# A helical minibinder against a carboxymuconolactone decarboxylase-like protein

The starting design was a 66-residue minibinder that laid its second helix across a mostly helical surface of its target, a carboxymuconolactone decarboxylase-like domain-containing protein from Chloroflexota. All structures and outcomes described here were computed from predicted interfaces, not measured.

Target sequence: MARVEQLTDTADIDEKFHHIVKEIIGSRGRISGPFSVLLHSPEIAGRTAHLGEFIRFESTLDDDIRELAIIGAAKEMNCDYEWSGHVTIARNAGVPENVLETVRMSGNITDLDHKYQIVISYGRELLGKKRVTDETYSAAHQLFGTQGITELTTTYGYYSMLACVLNAFEVMPEPGKETLSR

Starting binder: NRKEKGRAAIAFGERLAAQGDDDPDYLREQLNRLRAIAIKVRDTDPDLSDRLEATAARIAEVLARQ

Modelled complex:
């Protein structure tokens, strides 16, 4: 059970914030996961959803790169909810099964396609070691350019923030979903 | 640009709806992408917005059958 009530509609939210609830449902189909607890602070929820729209739908990153970064953040933050919500999306976006398994197990990346090596290294260094080496930064910059690396960095940060929310409020994976511990 | 992304999302969504057997989380993410773009282009290209919603509805039908 989450540590706070999970809010899924307007029922327990001040009327002046109902437009935020409707905007989130309009772009996300429903309120679930981190937004169900963020809505205890409606302005945070709305602004978080707005940034998330860009990252999910308008980023210059290819879908496999973006989703790999998301599951990488989930692994680094040990967030089952975030992993379970995105691992199948990543698979369908074209992330190979061996790459997904390498992320899940904190495995060796040397046999992976170059682009996946760089994205995984970037996330492990940024989130695990709190600094990205010159070598990894330069390789990522060569692949993605300045705008792309800005979006990659922000994607890692955004999903780390969501993982903090999910972990702090103990939002559990939906039943039947593939988790980190499988 | 946003209109080009909308047309690409329609083409991709129509392929997913025709296949009909993709993972429900993935289908829902693509449905949400279509709806988000439809909202953003509604005032400037209502015909494109309508097409985006039509594709989203087809994906919603696939989800309902799962």
């Amino acid at each position: 059970m989450a540590r706070v009530e999970q809010l899924t509609d307007t029922a327990d939210i001040d009327e002046k914030f109902h437009h935020i609830v409707k905007e989130i449902i309009g772009s996300r189909g429903r309120i679930s996961g981190p937004f169900s607890v963020l809505l205890h602070s409606p302005e945070i929820a709305g602004r978080t959803a707005h940034l998330g729209e860009f990252i999910r739908f308008e980023s210059t990153l290819d879908d496999d790169i973006r989703e790999l970064a998301i599951i990488g953040a989930a692994k680094e933050m040990n967030c089952d909810y975030e992993w379970s919500g995105h691992v199948t999306i990543a698979r369908n976006a074209g992330v190979p099964e061996n790459v997904l398994e390498t992320v899940r197990m904190s495995g060796n990346i040397t046999d992976l396609d170059h682009k996946y090596q760089i994205v995984i290294s970037y996330g492990r260094e940024l989130l695990g070691k709190k600094r990205v080496t010159d070598e990894t930064y330069s390789a990522a910059h060569q692949l993605f350019g300045t705008q792309g690396i800005t979006e990659l960095t922000t994607t890692y940060g955004y999903y780390s923030m969501l993982a903090c929310v999910l972990n702090a409020f103990e939002v559990m994976p939906e039943p039947g979903k593939e988790t980190l511990s499988r | 640009n946003r209109k080009e992304k909308g047309r690409a999302a329609i083409a991709f969504g129509e392929r997913l709806a025709a296949q009909g057997d993709d993972d429900p989380d993935y289908l829902r993410e693509q449905l949400n992408r279509l709806r988000a773009i439809a909202i953003k282009v509604r005032d400037t290209d209502p015909d494109l917005s309508d097409r985006l919603e039509a594709t989203a509805a087809r994906i919603a039908e696939v989800l309902a059958r799962q």

Along that helix, binder E29, N32, R33 and A36 surrounded target F57, while binder D25, E29, R33 and K40 formed salt bridges with target K177, R56, D63 and E53, respectively. Binder Y26 rested against target I89 and N92, and D23, in the preceding loop, touched target T88. From the binder's first helix, R2 paired with target E58.

Each round changed the parent, meaning the best design so far, and was judged against it.

## Charged residues on the two helices

The first round changed E to Q at position 29, and predicted binding was reduced. In the parent, this second-helix glutamate paired with target R56 and lay against target F57 and I89, though near the like charge of target E67. Glutamine has a similar shape but no charge, so losing the salt bridge is a plausible cause. The variant could not be placed reliably on the target, which left its contacts unknown, and it was dropped.

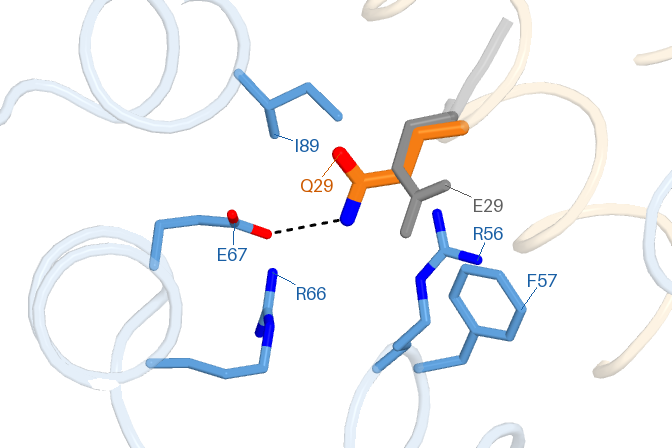
E to Q at position 29, with the old side chain in gray, the new one in orange, and target R56, F57, R66, E67 and I89 in blue. Dashes in these pictures mark polar contacts in a single prediction; the text counts only contacts that most of the models share.

Changing R to K at position 2 together with D to L at position 22 left predicted binding about the same. On the first helix, lysine did not maintain arginine's salt bridge with target E58. In the loop, leucine only grazed target N92, as aspartate had. Unless the changes offset each other, neither mattered much, and neither was kept.

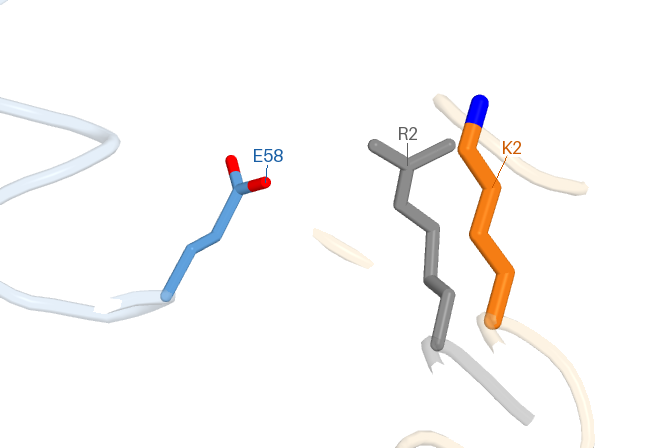
R to K at position 2, beside target E58.

With R to N at position 2, the modelled interaction got weaker, and the parent stayed. No dependable arrangement of the complex emerged. Asparagine cannot form a salt bridge with target E58, but lysine had given up that bridge without evident cost, so the known contacts do not explain this result.

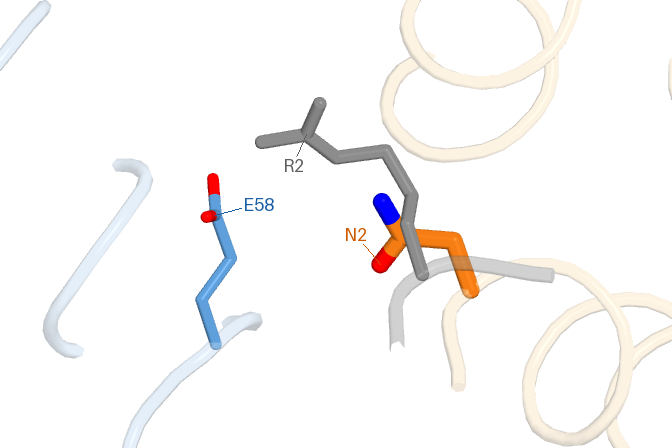
R to N at position 2, near target E58.

## The surface around target F57 and the binder's loop

A to Y at position 36 made the modelled interaction much stronger. On the second helix, alanine had reached only target F57. Tyrosine lay against target E53, F57 and E58 and hydrogen-bonded to E58, although binder E29 lost its contact with F57. The broad ring probably covered surface that a methyl group left open, while the hydroxyl suited the acidic surroundings. The Y36 design became the parent.

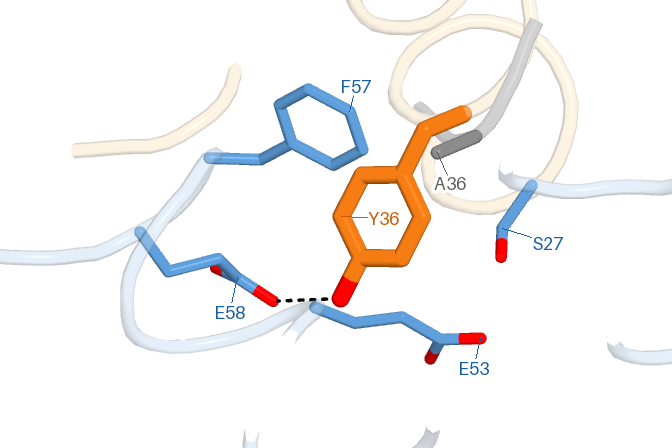
A to Y at position 36, among target S27, E53, F57 and E58.

The next round combined D to Y at position 23 with Y to N at position 36, and predicted binding fell sharply. In the parent, loop residue D23 now hydrogen-bonded to target T88, and Y36 covered the patch around target F57. The variant's placement was too uncertain to read contacts from. Removing the ring at 36 is a likely cause, but the loop change could also have contributed. Both were discarded.

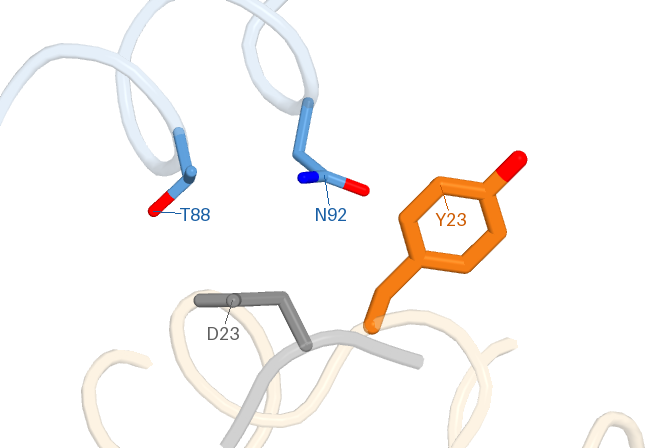
D to Y at position 23, with the variant overlaid on the parent's pose near target T88 and N92.

D to T at position 23, made with Y to G at position 36, also greatly reduced predicted binding, and the parent was retained. Again the prediction did not settle on a trustworthy complex. Threonine can in principle hydrogen-bond to target T88, whereas glycine offers target F57 no side chain and tends to destabilize helices. That points toward position 36, without separating the two effects.

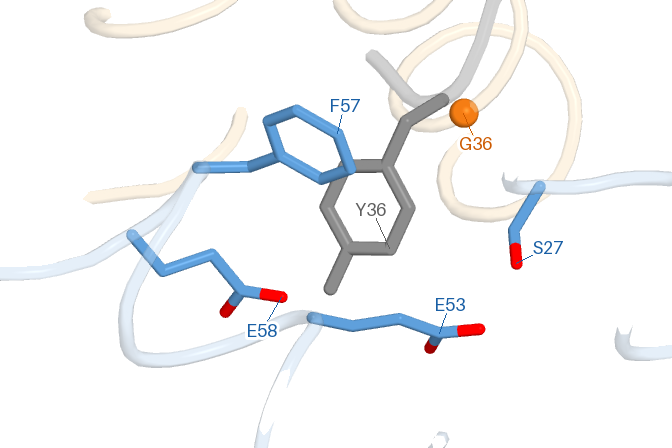
Y to G at position 36, facing target S27, E53, F57 and E58.

When Y was changed to K at position 36 alone, the modelled interaction became far weaker. Lysine might seem a good partner for target E53 and E58, which tyrosine had touched, yet the variant had no reliable bound position. This patch appeared to favor a flat aromatic surface over a flexible chain of complementary charge. Y36 stayed.

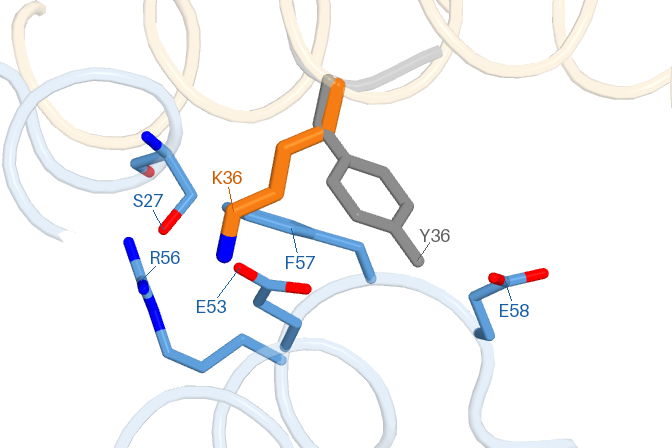
Y to K at position 36, superimposed on the parent's pose by target S27, E53, R56, F57 and E58.

One residue along, I to F at position 37 improved predicted binding. Isoleucine had made no consistent contact, whereas phenylalanine reached target F57 and E58. Binder R33 also gained a hydrogen bond to the backbone of target R56. The longer aromatic side chain seemed to extend the surface covered by its neighbor Y36, and F37 was carried forward.

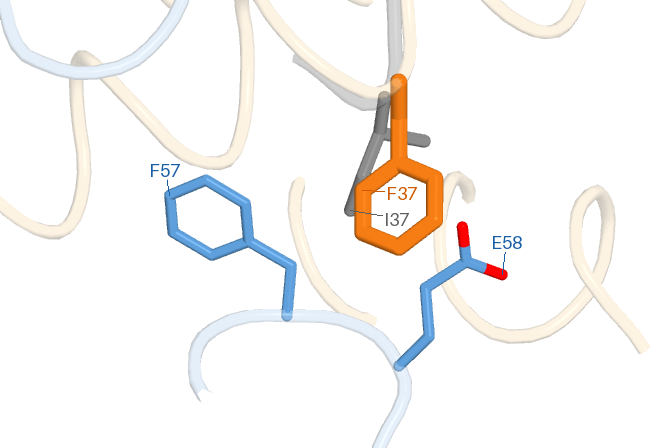
I to F at position 37, next to target F57 and E58.

## Arginines facing target E58 and D63

Predicted binding was reduced by R to D at position 2. Arginine's packing and salt bridge with target E58 gave way to a negative charge near that glutamate. Binder F37 lost its contact with E58, binder K40 gained a salt bridge to it, and binder K5 moved its hydrogen bond from the backbone of target S59 to that of E58. Repulsion and disturbed packing may have contributed, although repulsion cannot explain the earlier asparagine result. The parent kept R2.

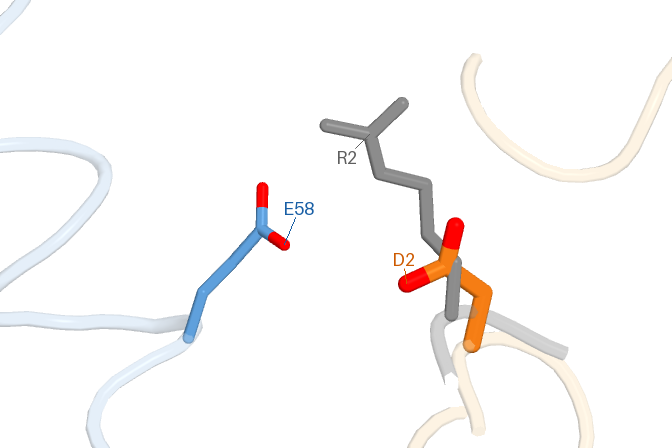
R to D at position 2, alongside target E58.

R to K at position 33 left the modelled interaction essentially unchanged. Lysine still lay against target F57, but lacked arginine's salt bridge with target D63 and its hydrogen bond to the backbone of target R56. Binder K5 also lost its bond to target S59. Relief from the nearby positive charge of target R66 may have compensated, or those polar contacts may have been worth little. The change was not adopted.

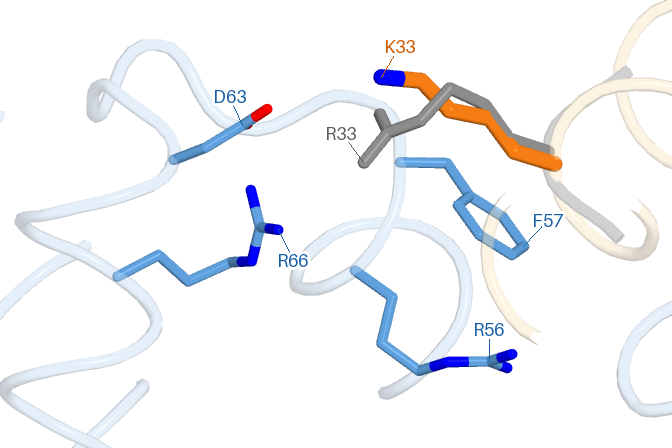
R to K at position 33, with target R56, F57, D63 and R66.

## The loop and the helix face spanning target S27 and F57

D to M at position 21 and N to H at position 32 together strengthened the modelled interaction. In the loop, methionine settled against target N92, where aspartate had no lasting contact, and binder D23 gained a hydrogen bond to N92. On the helix, asparagine had touched target S27 and R28 and bonded to the latter's backbone. Histidine gave up that bond but kept the packing, extended it to target E53 and F57, and hydrogen-bonded to target S27, E53 and R56.

Elsewhere, binder R33 lost its bonds to target R56 and D63, and binder E29 came near target E67 again. Histidine's compact ring can both donate and accept hydrogen bonds, which plausibly suits a site of mixed charge, but the gain belongs to the pair. Both M21 and H32 entered the parent.

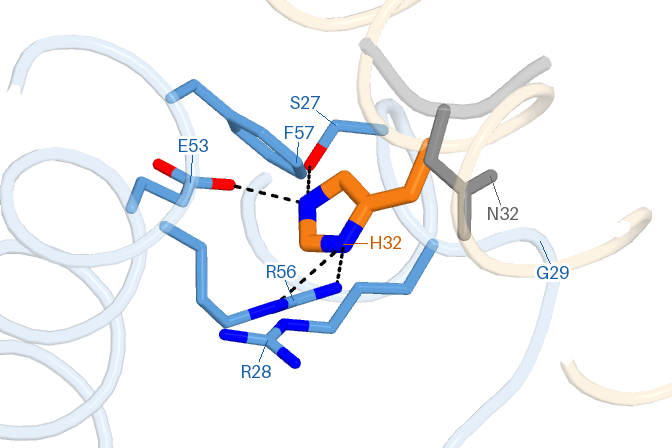
N to H at position 32, among target S27, R28, G29, E53, R56 and F57.

After I to Y at position 39, predicted binding was about the same. Isoleucine, farther along the second helix, had touched target S27, while tyrosine found no regular partner. That contact apparently counted for little, and an extra ring offered nothing without a surface to meet. I39 remained.

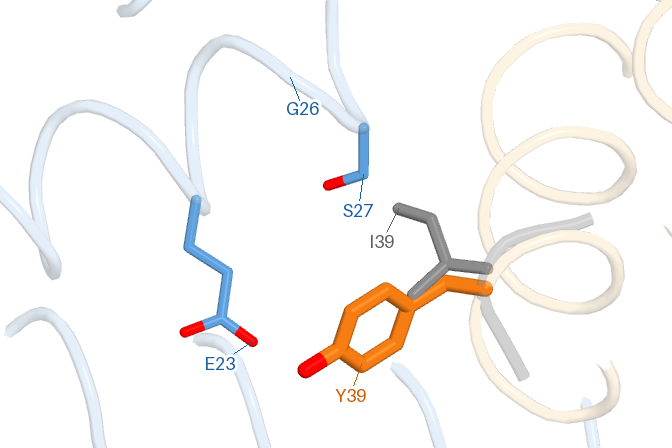
I to Y at position 39, near target E23, G26 and S27.

F to L at position 37 weakened the modelled interaction. Leucine did not hold phenylalanine's contacts with target F57 and E58, and binder I39 slipped away from target S27, although binder R33 regained its salt bridge with target D63. Since isoleucine had also fallen short here, the ring's reach and shape probably mattered more than hydrophobicity alone. F37 was retained.

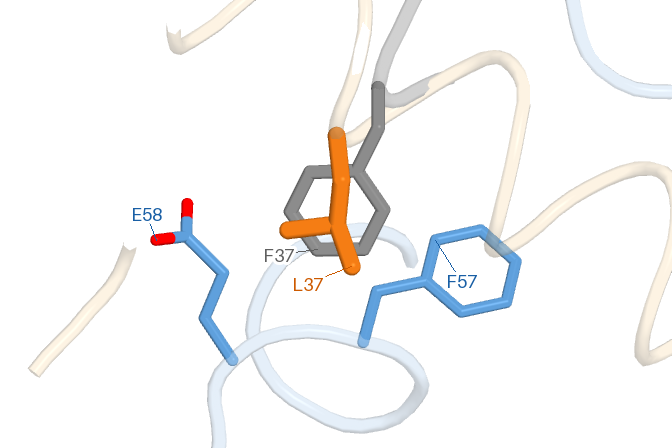
F to L at position 37, opposite target F57 and E58.

## The edges near target E58 and R30

Changing R to V at position 2 made no appreciable difference to predicted binding, so the parent stood. Valine only brushed target E58, which formed a salt bridge with binder K40 in place of R2. As with lysine, the arginine's bridge looked dispensable. The aspartate variant had gained the same K40 bridge, so that alone cannot explain which residues were tolerated.

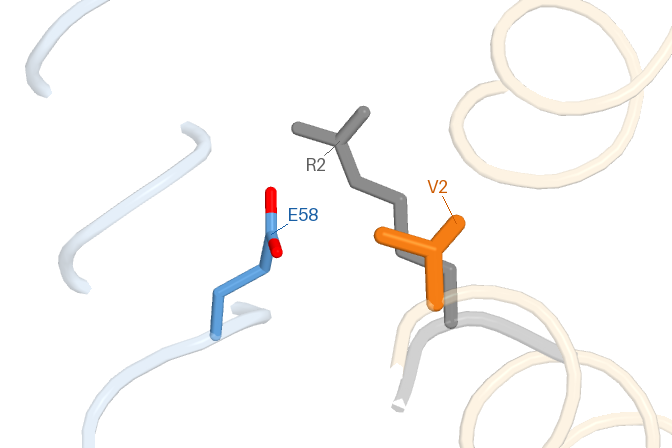
R to V at position 2, shown with target E58.

R to N at position 28 of the binder likewise left predicted binding unchanged. This second-helix arginine had leaned on target R30, bringing like charges together, and asparagine made no persistent contact. Lost packing and relieved repulsion may have cancelled, or both may have been minor. The change was set aside.

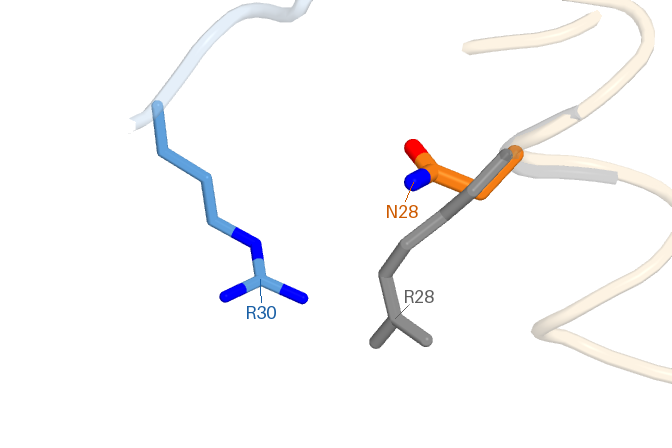
R to N at binder position 28, by target R30.

## The helix over target R56

In the following round, R to Y at position 28 came with E to I at position 29, and the modelled interaction got much weaker. Tyrosine lay against target G29 and R30 without arginine's repulsion. Isoleucine kept the contact with target I89 and avoided the like charge of target E67, but lost the salt bridge with target R56. Binder H32 also lost its hydrogen bond to target S27 and all contact with target E53.

Gains elsewhere, including binder Y26 against target A93 and binder R33 pairing with target D63, did not compensate. Given the earlier glutamine result, the missing charge at 29 is the likelier cause, though tyrosine at 28 was never tried alone. Neither change was kept.

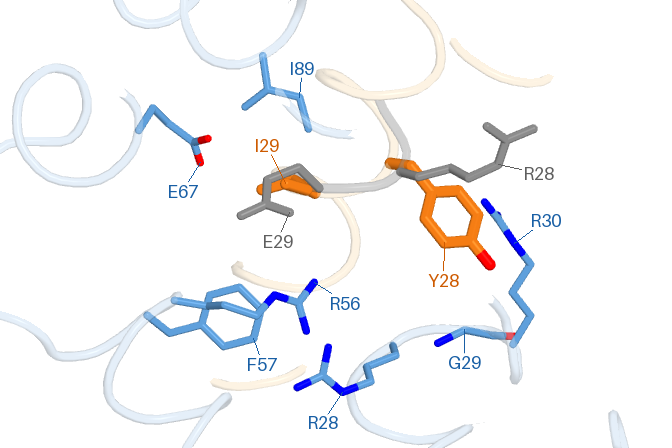
R to Y at position 28 and E to I at position 29 of the binder, with target R28, G29, R30, R56, F57, E67 and I89.

H to W at position 32 reduced predicted binding. Tryptophan lay against target S27, R28 and G29 and bonded to the backbone of target R28. It lost histidine's hydrogen bonds to target S27, E53 and R56 and its packing against E53 and F57, while binder R35 and I39 both lost touch with target S27. The bulkier ring probably could not fit histidine's polar niche, and H32 stayed.

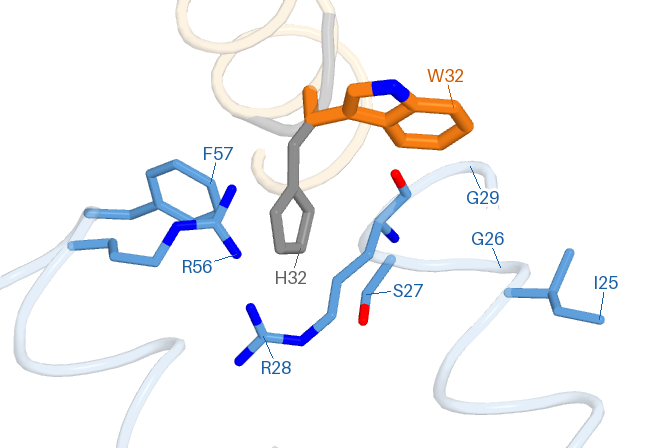
H to W at position 32, surrounded by target I25, G26, S27, R28, G29, R56 and F57.

## The whole interface

The best design overall carried M21, H32, Y36 and F37, and its predicted binding was greatly improved over the start, with a confidently modelled interface.

Final binder: NRKEKGRAAIAFGERLAAQGMDDPDYLREQLHRLRYFAIKVRDTDPDLSDRLEATAARIAEVLARQ

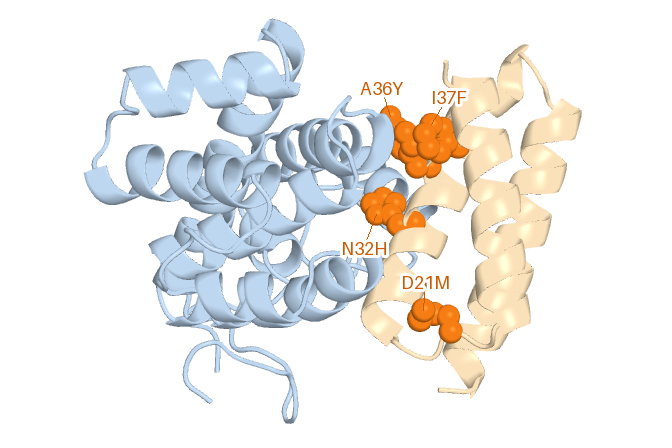
The final complex, with the target in pale blue, the binder in pale orange, and side chains that differ from the start as orange spheres.

The predictions favored a helix presenting aromatic side chains to target F57 and E58. Tyrosine at binder position 36 had the largest isolated effect, and phenylalanine at 37 added to it. Beside these rings, they favored glutamate at 29 to pair with target R56, and a compact, hydrogen-bonding histidine at 32 between target S27, E53 and R56. Methionine at 21 reached target N92, but its own contribution was never isolated, nor was that of binder D23.

Binder positions 28, 33 and 39 each tolerated the one change tried there alone, and position 2 accepted valine or lysine, so a visible salt bridge was not always an important one. The predictions argued against small or flexible side chains at 36, aliphatic replacements at 37, loss of the negative charge at 29, a ring as large as tryptophan at 32, and asparagine or aspartate at 2.